A phenylalanine in a loop of hydroxymethylglutaryl-CoA lyase marked the site, the lone aromatic residue in a patch rich in charged side chains and prolines. This enzyme was the target for a helical minibinder of 90 residues. All structures and binding outcomes here were computed predictions, and none was measured.

Target sequence: MTIYNMTKIAVVECPRDAWQGLKDFIPTKEKVSHIKSLAKCGFHTIDAGSFVSPRAMPQMADAKELFGAIESIRCETETKFLSIIASEGGAKRASEFDFIDAWGYPFSVSEEFQLRNSRKNIQNGLEDLKRVKEIADKQGVELVVYLSMAFGNPYGEQYHHDIVYERLVMAQDAGADLISLSDTTGEGTTEKVIELCRMMSKVASVPWGAHMHSTYDDAMIKTKAAISAGCTRIDTALKGFGGCPFASNALIGNMPTEKVLTAIEGLEGYTHQLDPLEIESAYNSALNVFGGKH

Starting binder: MSDETRNQLMQAFAKLGLSMKDAEELLDLALPLSIDEIEARARVKYRRAVEQAERDGDGYLELTPEELAEILADIRSLLAQAKREDAEES

The two are predicted to dock like this:
């Protein structure tokens, strides 16, 4: 077996997602210091911030200051930077920062979640996505569509994988460059992960990945399940910090980066390209930023 | 005021929809001005933020009366905390 036969797993680190779950505002300089540490690790992409309104995402009210402060490191790393945007206005604000490689647009499987988080129904969200795509194309930015609530919802709303397929088709037709399945509730079982990842392997016409949530102890099993079913892009957060406030179990958070890496390393035929010394340094940085806040 | 109270106020102003600049401006005035005066200025900045979001096509920023009252009550409580902390440091 040579390195030519290894399948590389793209690991996307999501400090923005981790930060938004904290009660207190994190000073911008601490966010900047952490992102600079992450940029040395060899992550495929860093989900570094959001131009969603401060009301919707108060922790990222400093997006302009944050991206302005990290712009200089873009030439020092091959890691891509991503920002969340949820509207044409957000896309226009993000356009001021031409070093941002990708925009993440949340598009929900659940109509209730879509209304609660964007005050738009599914069709209005789709129309906005199309306008965002036009701006992304002019800017030369990759458009990643996050299918929120892809593994279920906490509202008692009808859920079926056919609805996930419908949203996938809508997002692809609107011009998504990549689709990320998002487990907003953390209730996605290992069986559901396999089922949805197998579906994506068969029907997705663009690259795709998974933004899963789990308990700390379940992260390795979910990672192995997703990869075995064809997933090659996985979103993580060091220590598993953060999570969606709509999760029904307080122990559910982002997939811990360290557990995901261990799972990949335990799978024959798969690899990642993260530098273990830089990961250790970034882990310590995460402890400093998050460790005293809960 | 303590760093913790400052960070909590920043979060509350952000929940109101204020920009970083507007929130920092109110934080600079949190001790010299009365709680009522800061709230009045926060309400003005909130309305301007709603109007700007509408012009930018950012969707709906406006809070329900209940949501607004809850956030403003939190802000008032934190401003009182900041003033108590300042008095204890003198």
């Amino acid at each position: 077996m040579t390195i030519y036969n290894m399948t590389k797993i793209a690991v996307v680190e999501c400090p923005r997602d981790a930060w938004q779950g904290l009660k207190d505002f994190i000073p911008t300089k601490e966010k900047v210091s952490h992102i600079k540490s992450l940029a040395k690790c060899g992550f495929h992409t860093i989900d570094a911030g959001s131009f969603v309104s401060p009301r919707a995402m108060p922790q990222m009210a400093d997006a302009k200051e944050l991206f302005g402060a990290i712009e200089s490191i873009r030439c020092e790393t091959e890691t891509k930077f991503l920002s969340i945007i949820a509207s044409e206005g957000g896309a226009k604000r993000a356009s001021e920062f031409d070093f941002i490689d990708a925009w993440g647009y949340p598009f929900s499987v659940s109509e209730e979640f879509q209304l609660r988080n964007s005050r738009k129904n599914i069709q209005n969200g789709l129309e906005d996505l199309k306008r965002v795509k036009e701006i992304a194309d002019k800017q030369g930015v990759e458009l990643v569509v996050y299918l929120s609530m892809a593994f279920g919802n906490p509202y008692g709303e009808q859920y079926h994988h056919d609805i996930v397929y419908e949203r996938l088709v809508m997002a692809q037709d609107a011009g998504a460059d990549l689709i990320s399945l998002s487990d907003t509730t953390g209730e996605g079982t290992t069986e559901k992960v396999i089922e949805l990842c197998r579906m994506m392997s068969k029907v997705a016409s663009v690259p795709w990945g998974a933004h899963m949530h789990s308990t700390y102890d379940d992260a390795m099993i979910k990672t192995k399940a997703a990869i075995s079913a064809g997933c090659t892009r996985i979103d993580t957060a060091l220590k598993g910090f953060g999570g969606c406030p709509f999760a029904s179990n307080a122990l559910i958070g982002n997939m811990p980066t360290e557990k995901v890496l261990t799972a990949i390393e335990g799978l024959e035929g798969y690899t990642h390209q993260l530098d273990p010394l830089e990961i250790e340094s970034a882990y310590n940085s995460a402890l400093n930023v998050f460790g005293g806040k809960h | 005021m303590s760093d913790e109270t400052r960070n909590q106020l920043m979060q509350a102003f952000a929940k109101l929809g204020l920009s970083m600049k507007d929130a920092e401006e109110l934080l600079d005035l949190a001790l010299p001005l009365s709680i009522d005066e800061i709230e009045a200025r926060a309400r003005v900045k909130y309305r301007r933020a709603v109007e700007q979001a509408e012009r930018d096509g950012d969707g709906y920023l406006e809070l329900t009366p209940e949501e607004l009252a809850e956030i403003l009550a939190d802000i008032r409580s934190l401003l009182a905390q900041a003033k108590r902390e300042d008095a204890e440091e003198s």

In the starting model, the binder's first helix lay against target Phe25, Pro27 and Pro58, while a later loop reached target Arg55, Arg93 and Arg119. Each candidate was made from the parent, meaning the best design up to that point, and compared with it. All edits were to the binder.

The first candidate was Lys15→Gly/Asp58→Lys. Lys15, in helix 1, rested on target Pro58. The loop residue Asp58 formed a salt bridge with target Arg93 and hydrogen bonds to target Ser87 and the Gly90 backbone. For this variant, the predicted interface was far worse, and the binder could not be placed reliably. Lysine may have been repelled by Arg93, and glycine may have loosened the helix, but the two effects were not separated.

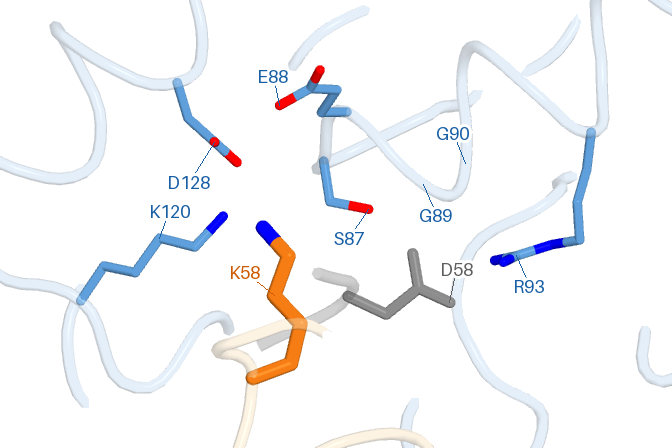
Asp58→Lys, laid onto the parent's pose near target Ser87, Gly90 and Arg93, with the old side chain gray, the new one orange and target residues blue. Throughout, dashed lines are the polar contacts of just the one model drawn; only those that persist from model to model count as bonds in the text.

Asn7→Ile/Gln8→His changed two neighbors in helix 1. Asn7 lay against target Phe25 and Pro27 and shared a backbone hydrogen bond with Phe25, while Gln8 only grazed target Asp24. Next to the parent, this candidate was predicted to bind far worse. No dependable arrangement of the complex emerged, and either edit could have been responsible.

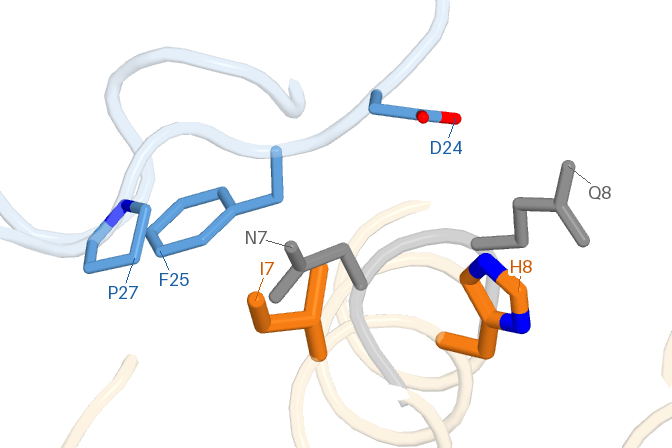
Asn7→Ile/Gln8→His beside target Asp24, Phe25 and Pro27.

Lys15→Tyr/Asp56→Thr replaced the lysine on target Pro58 and a helix 3 aspartate that brushed target Gly89 and Arg93. Predicted affinity after these edits stood far below the parent's. The binder's position was too uncertain for contacts to explain the loss or assign it to one edit.

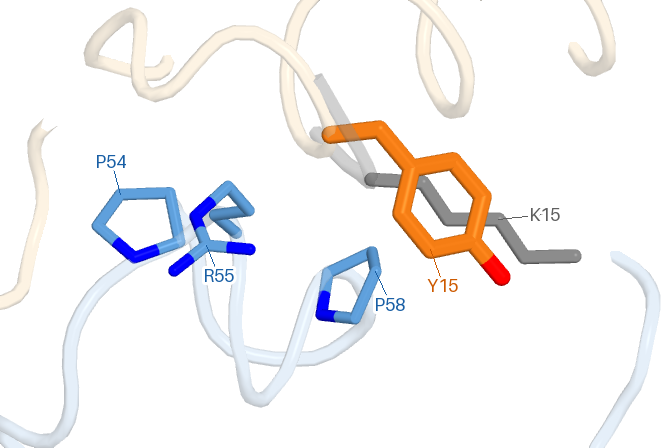
Lys15→Tyr with target Pro54, Arg55 and Pro58.

Asn7→Val altered the contact with target Phe25 and Pro27, this time alone. With this edit, recognition of the target was expected to deteriorate sharply, and the starting design remained the parent. Again there was no trustworthy pose. Valine, like isoleucine, is nonpolar and branches close to the backbone, and may have fitted poorly where the helix met the target loop.

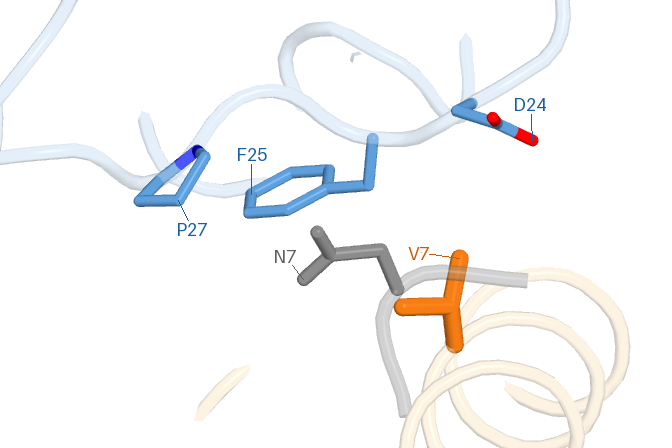
Asn7→Val near target Asp24, Phe25 and Pro27.

Glu4→Lys/Ser19→Asp changed a helix 1 residue and a loop residue, neither in consistent contact with the target. The pair strongly favored predicted binding, and this candidate became the parent. Lys4 formed a salt bridge with target Asp24, and Asp19 lightly touched target Pro54 and Ala61. Elsewhere, binder Met20 gained a backbone hydrogen bond with target Ala61, and binder Asp56 settled against target Gly89. Turning a like charge near Asp24 into an opposite one was a plausible reason, though neither edit was tested alone.

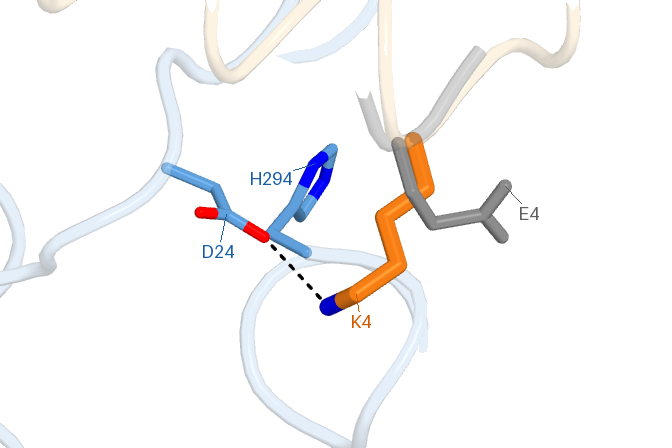
Glu4→Lys with target Asp24 and His294.

Asn7→Leu/Asp56→His came next. Asn7 still met target Phe25 and Pro27, while Asp56 now had a salt bridge to target Arg93 and both packing and a backbone hydrogen bond with target Gly89. For this variant, the modelled interface bound worse. Leu7 kept Pro27 but lost Phe25, as binder Met20 also lost its contact with that ring. His56 kept the Gly89 contacts without the salt bridge. Either set of losses could have mattered.

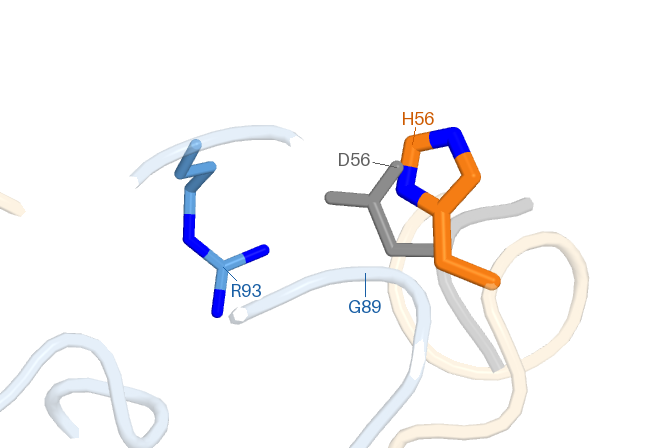
Asp56→His beside target Gly89 and Arg93.

Asp58→Asn swapped an acid for its amide at the loop position bonded to target Ser87 and Arg93. Compared with the parent, it was predicted to bind far worse. Asn58 retained the hydrogen bond to Ser87 but lost the salt bridge to Arg93. Binder Met20 also lost its bond to target Ala61, and binder Asp56 its packing against target Gly89. Since the shape hardly changed, the negative charge was probably what counted, consistent with the earlier lysine result.

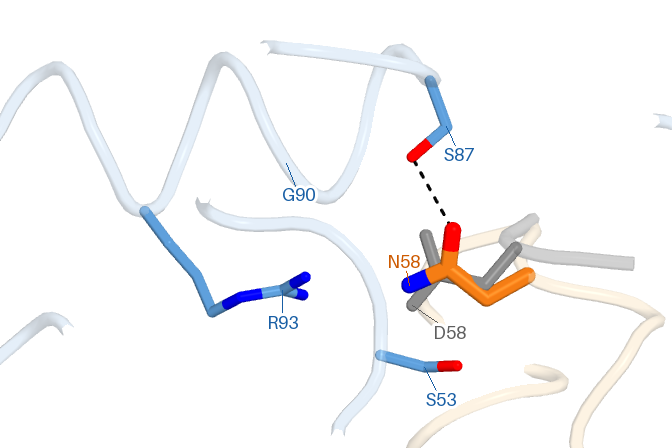
Asp58→Asn among target Ser53, Ser87, Gly90 and Arg93.

Leu63→Ala shortened a loop side chain that leaned on target Arg55. Computed affinity stood above the parent's, and the edit was carried forward. Ala63 scarcely reached Arg55, but binder Lys15 and Leu61 each gained a backbone hydrogen bond to it. Removing bulk may have let the arginine approach the binder's main chain, trading a nonpolar contact for polar ones.

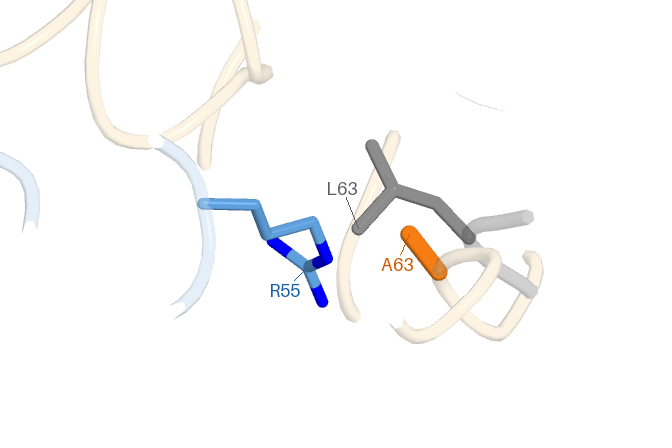
Leu63→Ala next to target Arg55.

Leu18→Val edited a loop residue at the fringe of target Pro54 and Ala61. With it, predicted recognition deteriorated. Val18 made the same faint contacts, but binder Met20 lost its backbone hydrogen bond with Ala61. Leucine may have helped shape the binder's loop despite touching the target so little.

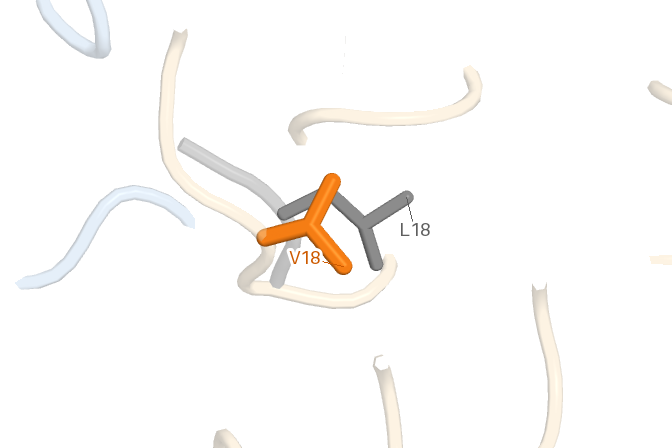
Leu18→Val, with no target residue close enough to be drawn.

Leu16→Met/Asp56→Asn combined a helix 1 position that grazed target Arg55 with the aspartate holding target Gly89 and Arg93. These edits disfavored binding in the prediction. Met16 remained marginal, whereas Asn56 lost the salt bridge and backbone bond and only brushed Gly89. Binder Gln11 gained contact with target Pro58, but binder Met20 lost its bond to target Ala61. Every candidate that neutralized position 56 fared worse, suggesting a role for the charge, although each carried a second edit.

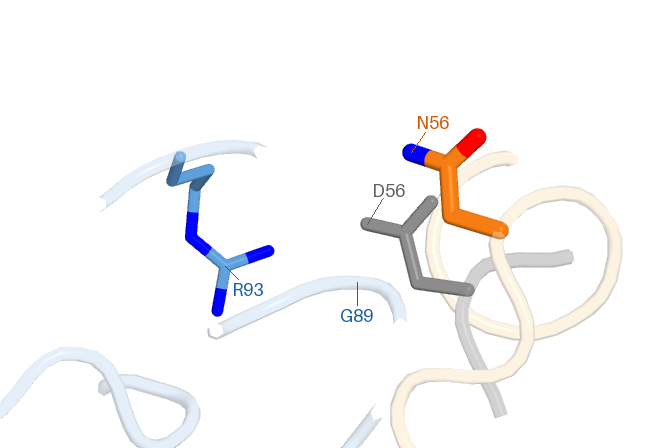
Asp56→Asn near target Gly89 and Arg93.

Gln11→Ile/Asp19→Phe made two polar positions hydrophobic. Gln11, in helix 1, lay along target Lys23, Asp24 and Phe25 and hydrogen-bonded to the backbone of target Leu22, while Asp19 skimmed target Pro54 and Ala61. For this variant, the interface was predicted to bind better, and it became the parent. Ile11 gave up Leu22 and Lys23 and nestled among target Asp24, Phe25, Pro58 and Gln59. Phe19 lay against target Pro54 and Arg93, and binder Ala14 gained a backbone hydrogen bond with target Arg55. Covering the nonpolar rings of the target's phenylalanine and prolines likely helped, though each edit's share was unknown.

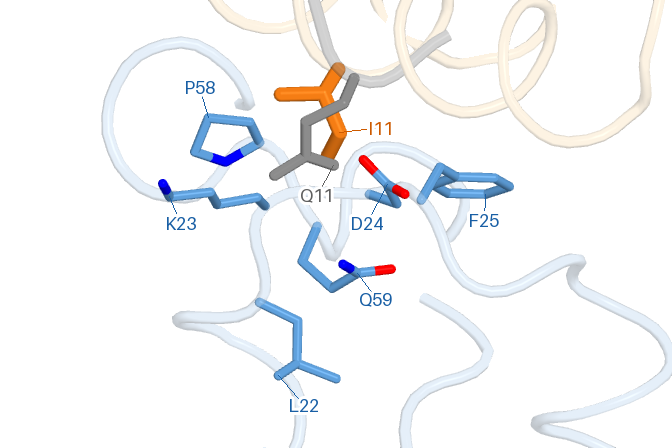
Gln11→Ile among target Leu22, Lys23, Asp24, Phe25, Pro58 and Gln59.

Ile11→Met put a longer, more flexible chain where isoleucine touched target Asp24, Phe25, Pro58 and Gln59. Next to the parent, it was predicted to bind about equally well, and it was not kept. Met11 reached the same residues, although the backbone bonds from binder Asn7 to target Phe25 and from binder Ala14 to target Arg55 disappeared. This patch seemed to accept more than one hydrophobic shape.

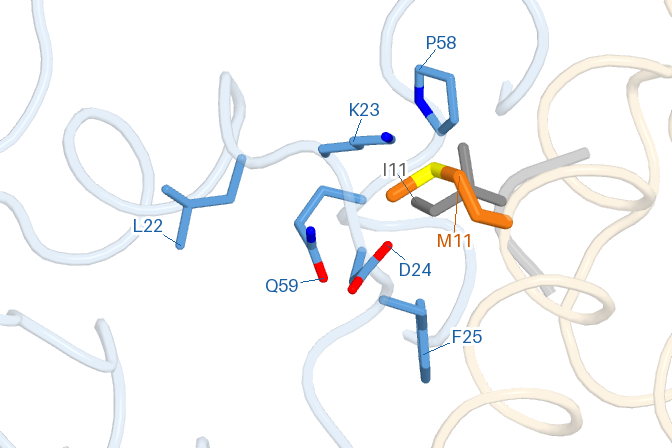
Ile11→Met with target Asp24, Phe25, Pro58 and Gln59.

Ile11→Met/Met20→Tyr repeated that edit and added one in helix 2, where Met20 rested on target Asp62 and Glu65 and bonded through its backbone to target Ala61. Modelled affinity stood roughly level with that of the parent, which was retained. Tyr20 preserved those contacts and added target Phe25, while Met11 added target Lys23. The same two backbone bonds were lost, and the extra packing brought no evident benefit.

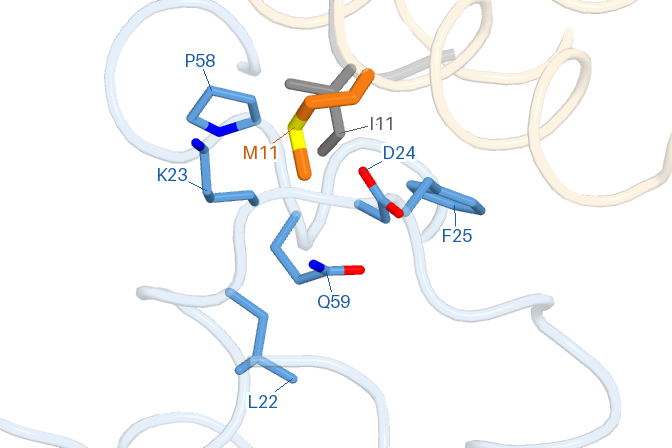
Ile11→Met in the double variant, near target Lys23, Asp24, Phe25, Pro58 and Gln59.

Leu18→Tyr/Ala63→Asp changed two loop residues with only glancing contacts, Leu18 with target Pro54 and Ala61, and Ala63 with target Arg55. With both made, recognition was expected to deteriorate. Asp63 formed salt bridges with target Arg55 and Arg119, and binder Met20 reached target Phe25. However, Arg55 lost its salt bridge with binder Glu67 and its backbone hydrogen bond from binder Lys15. The new acid may have drawn the arginine away from existing partners, or replacing Leu18 may again have been costly.

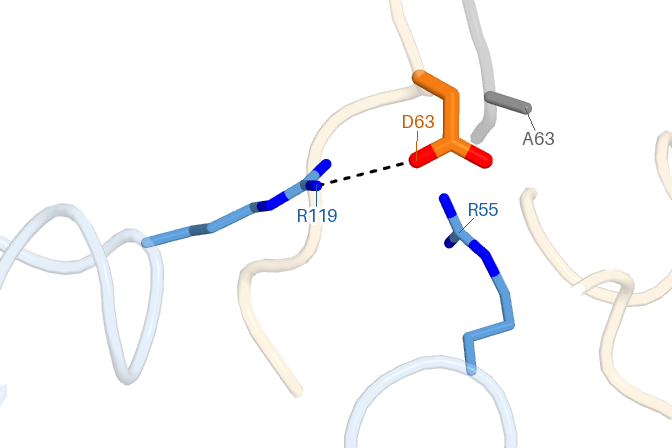
Ala63→Asp with target Arg55 and Arg119.

Gln8→Arg replaced a helix 1 glutamine that by now lay against target Asp24 and hydrogen-bonded to it. The edit had an essentially neutral influence on predicted binding and was not adopted. Arg8 kept the packing and made a salt bridge with Asp24, and binder Glu62 gained a backbone hydrogen bond to target Arg119. Exchanging one polar interaction for another apparently added little.

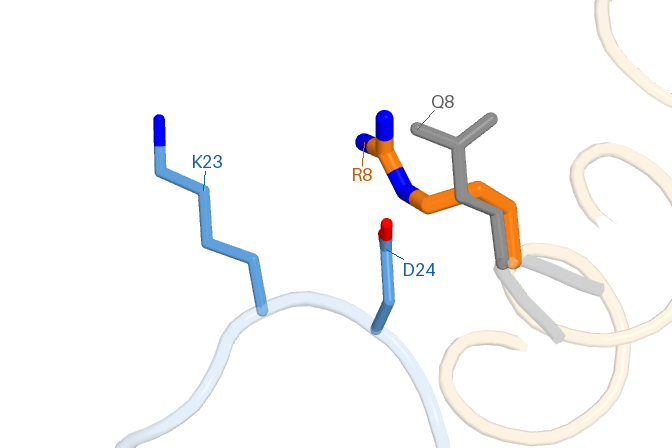
Gln8→Arg beside target Lys23 and Asp24.

Ile11→Asp/Phe19→Asp placed acids where Ile11 met target Asp24, Phe25, Pro58 and Gln59, and Phe19 met target Pro54 and Arg93. For this variant, the predicted interface bound far worse. Asp11 only grazed target Lys23, Phe25 and Pro58, Asp19 hardly reached target Pro54 and Ala61, and binder Asn7 lost its hold on Phe25. Because an earlier parent had tolerated Asp19, suspicion fell more on Asp11, a charge beside nonpolar rings and target Asp24, but that edit was not isolated.

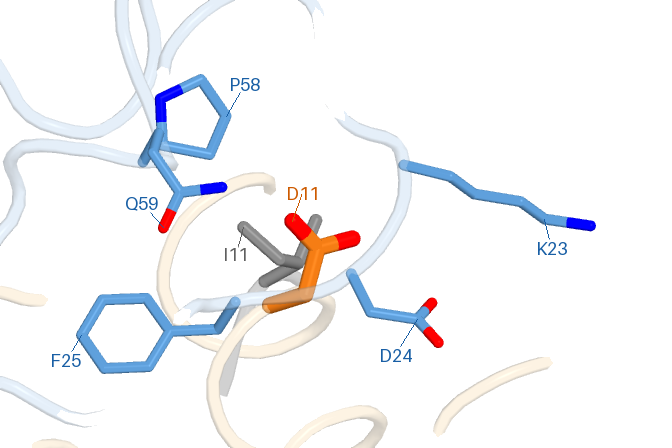
Ile11→Asp among target Lys23, Asp24, Phe25, Pro58 and Gln59.

The best design overall was the Gln11→Ile/Asp19→Phe candidate, which differed from the start by Glu4→Lys/Gln11→Ile/Ser19→Phe/Leu63→Ala. It was predicted to bind far better than the start, with a confidently modelled interface.

Final binder: MSDKTRNQLMIAFAKLGLFMKDAEELLDLALPLSIDEIEARARVKYRRAVEQAERDGDGYLEATPEELAEILADIRSLLAQAKREDAEES

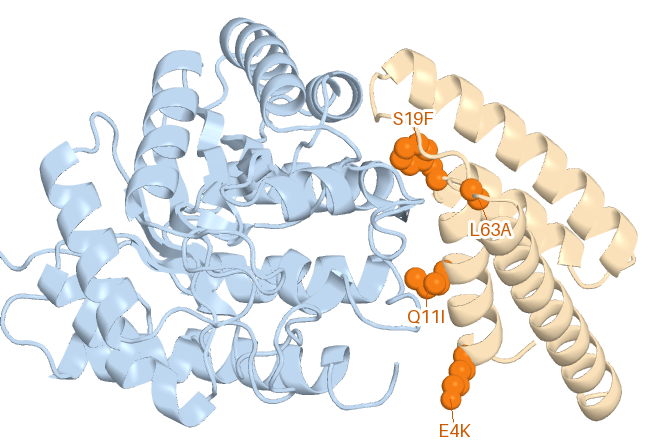
The whole final complex, with the target pale blue, the binder pale orange and the side chains that differ from the start as orange spheres.

The predictions favored a binder whose first helix covered target Phe25 and Pro58 with Asn7, Met10, Ala14, Lys15 and a hydrophobic residue at position 11, where isoleucine and methionine served about equally. They favored Phe19 against target Pro54 and Arg93, and Lys4 near target Asp24, though each arrived with another edit. Glutamine or arginine suited binder position 8, and methionine or tyrosine appeared acceptable at position 20. Target Arg93 called for a negative charge at binder position 58, and probably at 56. Around target Arg55, the preferred arrangement was a small residue at binder position 63, with backbone hydrogen bonds and a salt bridge from binder Glu67. The predictions argued against branched hydrophobic residues at binder position 7, neutralizing or reversing the acids facing Arg93, and replacing binder Leu18. On the evidence of paired edits only, they also discouraged replacing binder Lys15 or placing an acid at position 11 or 63.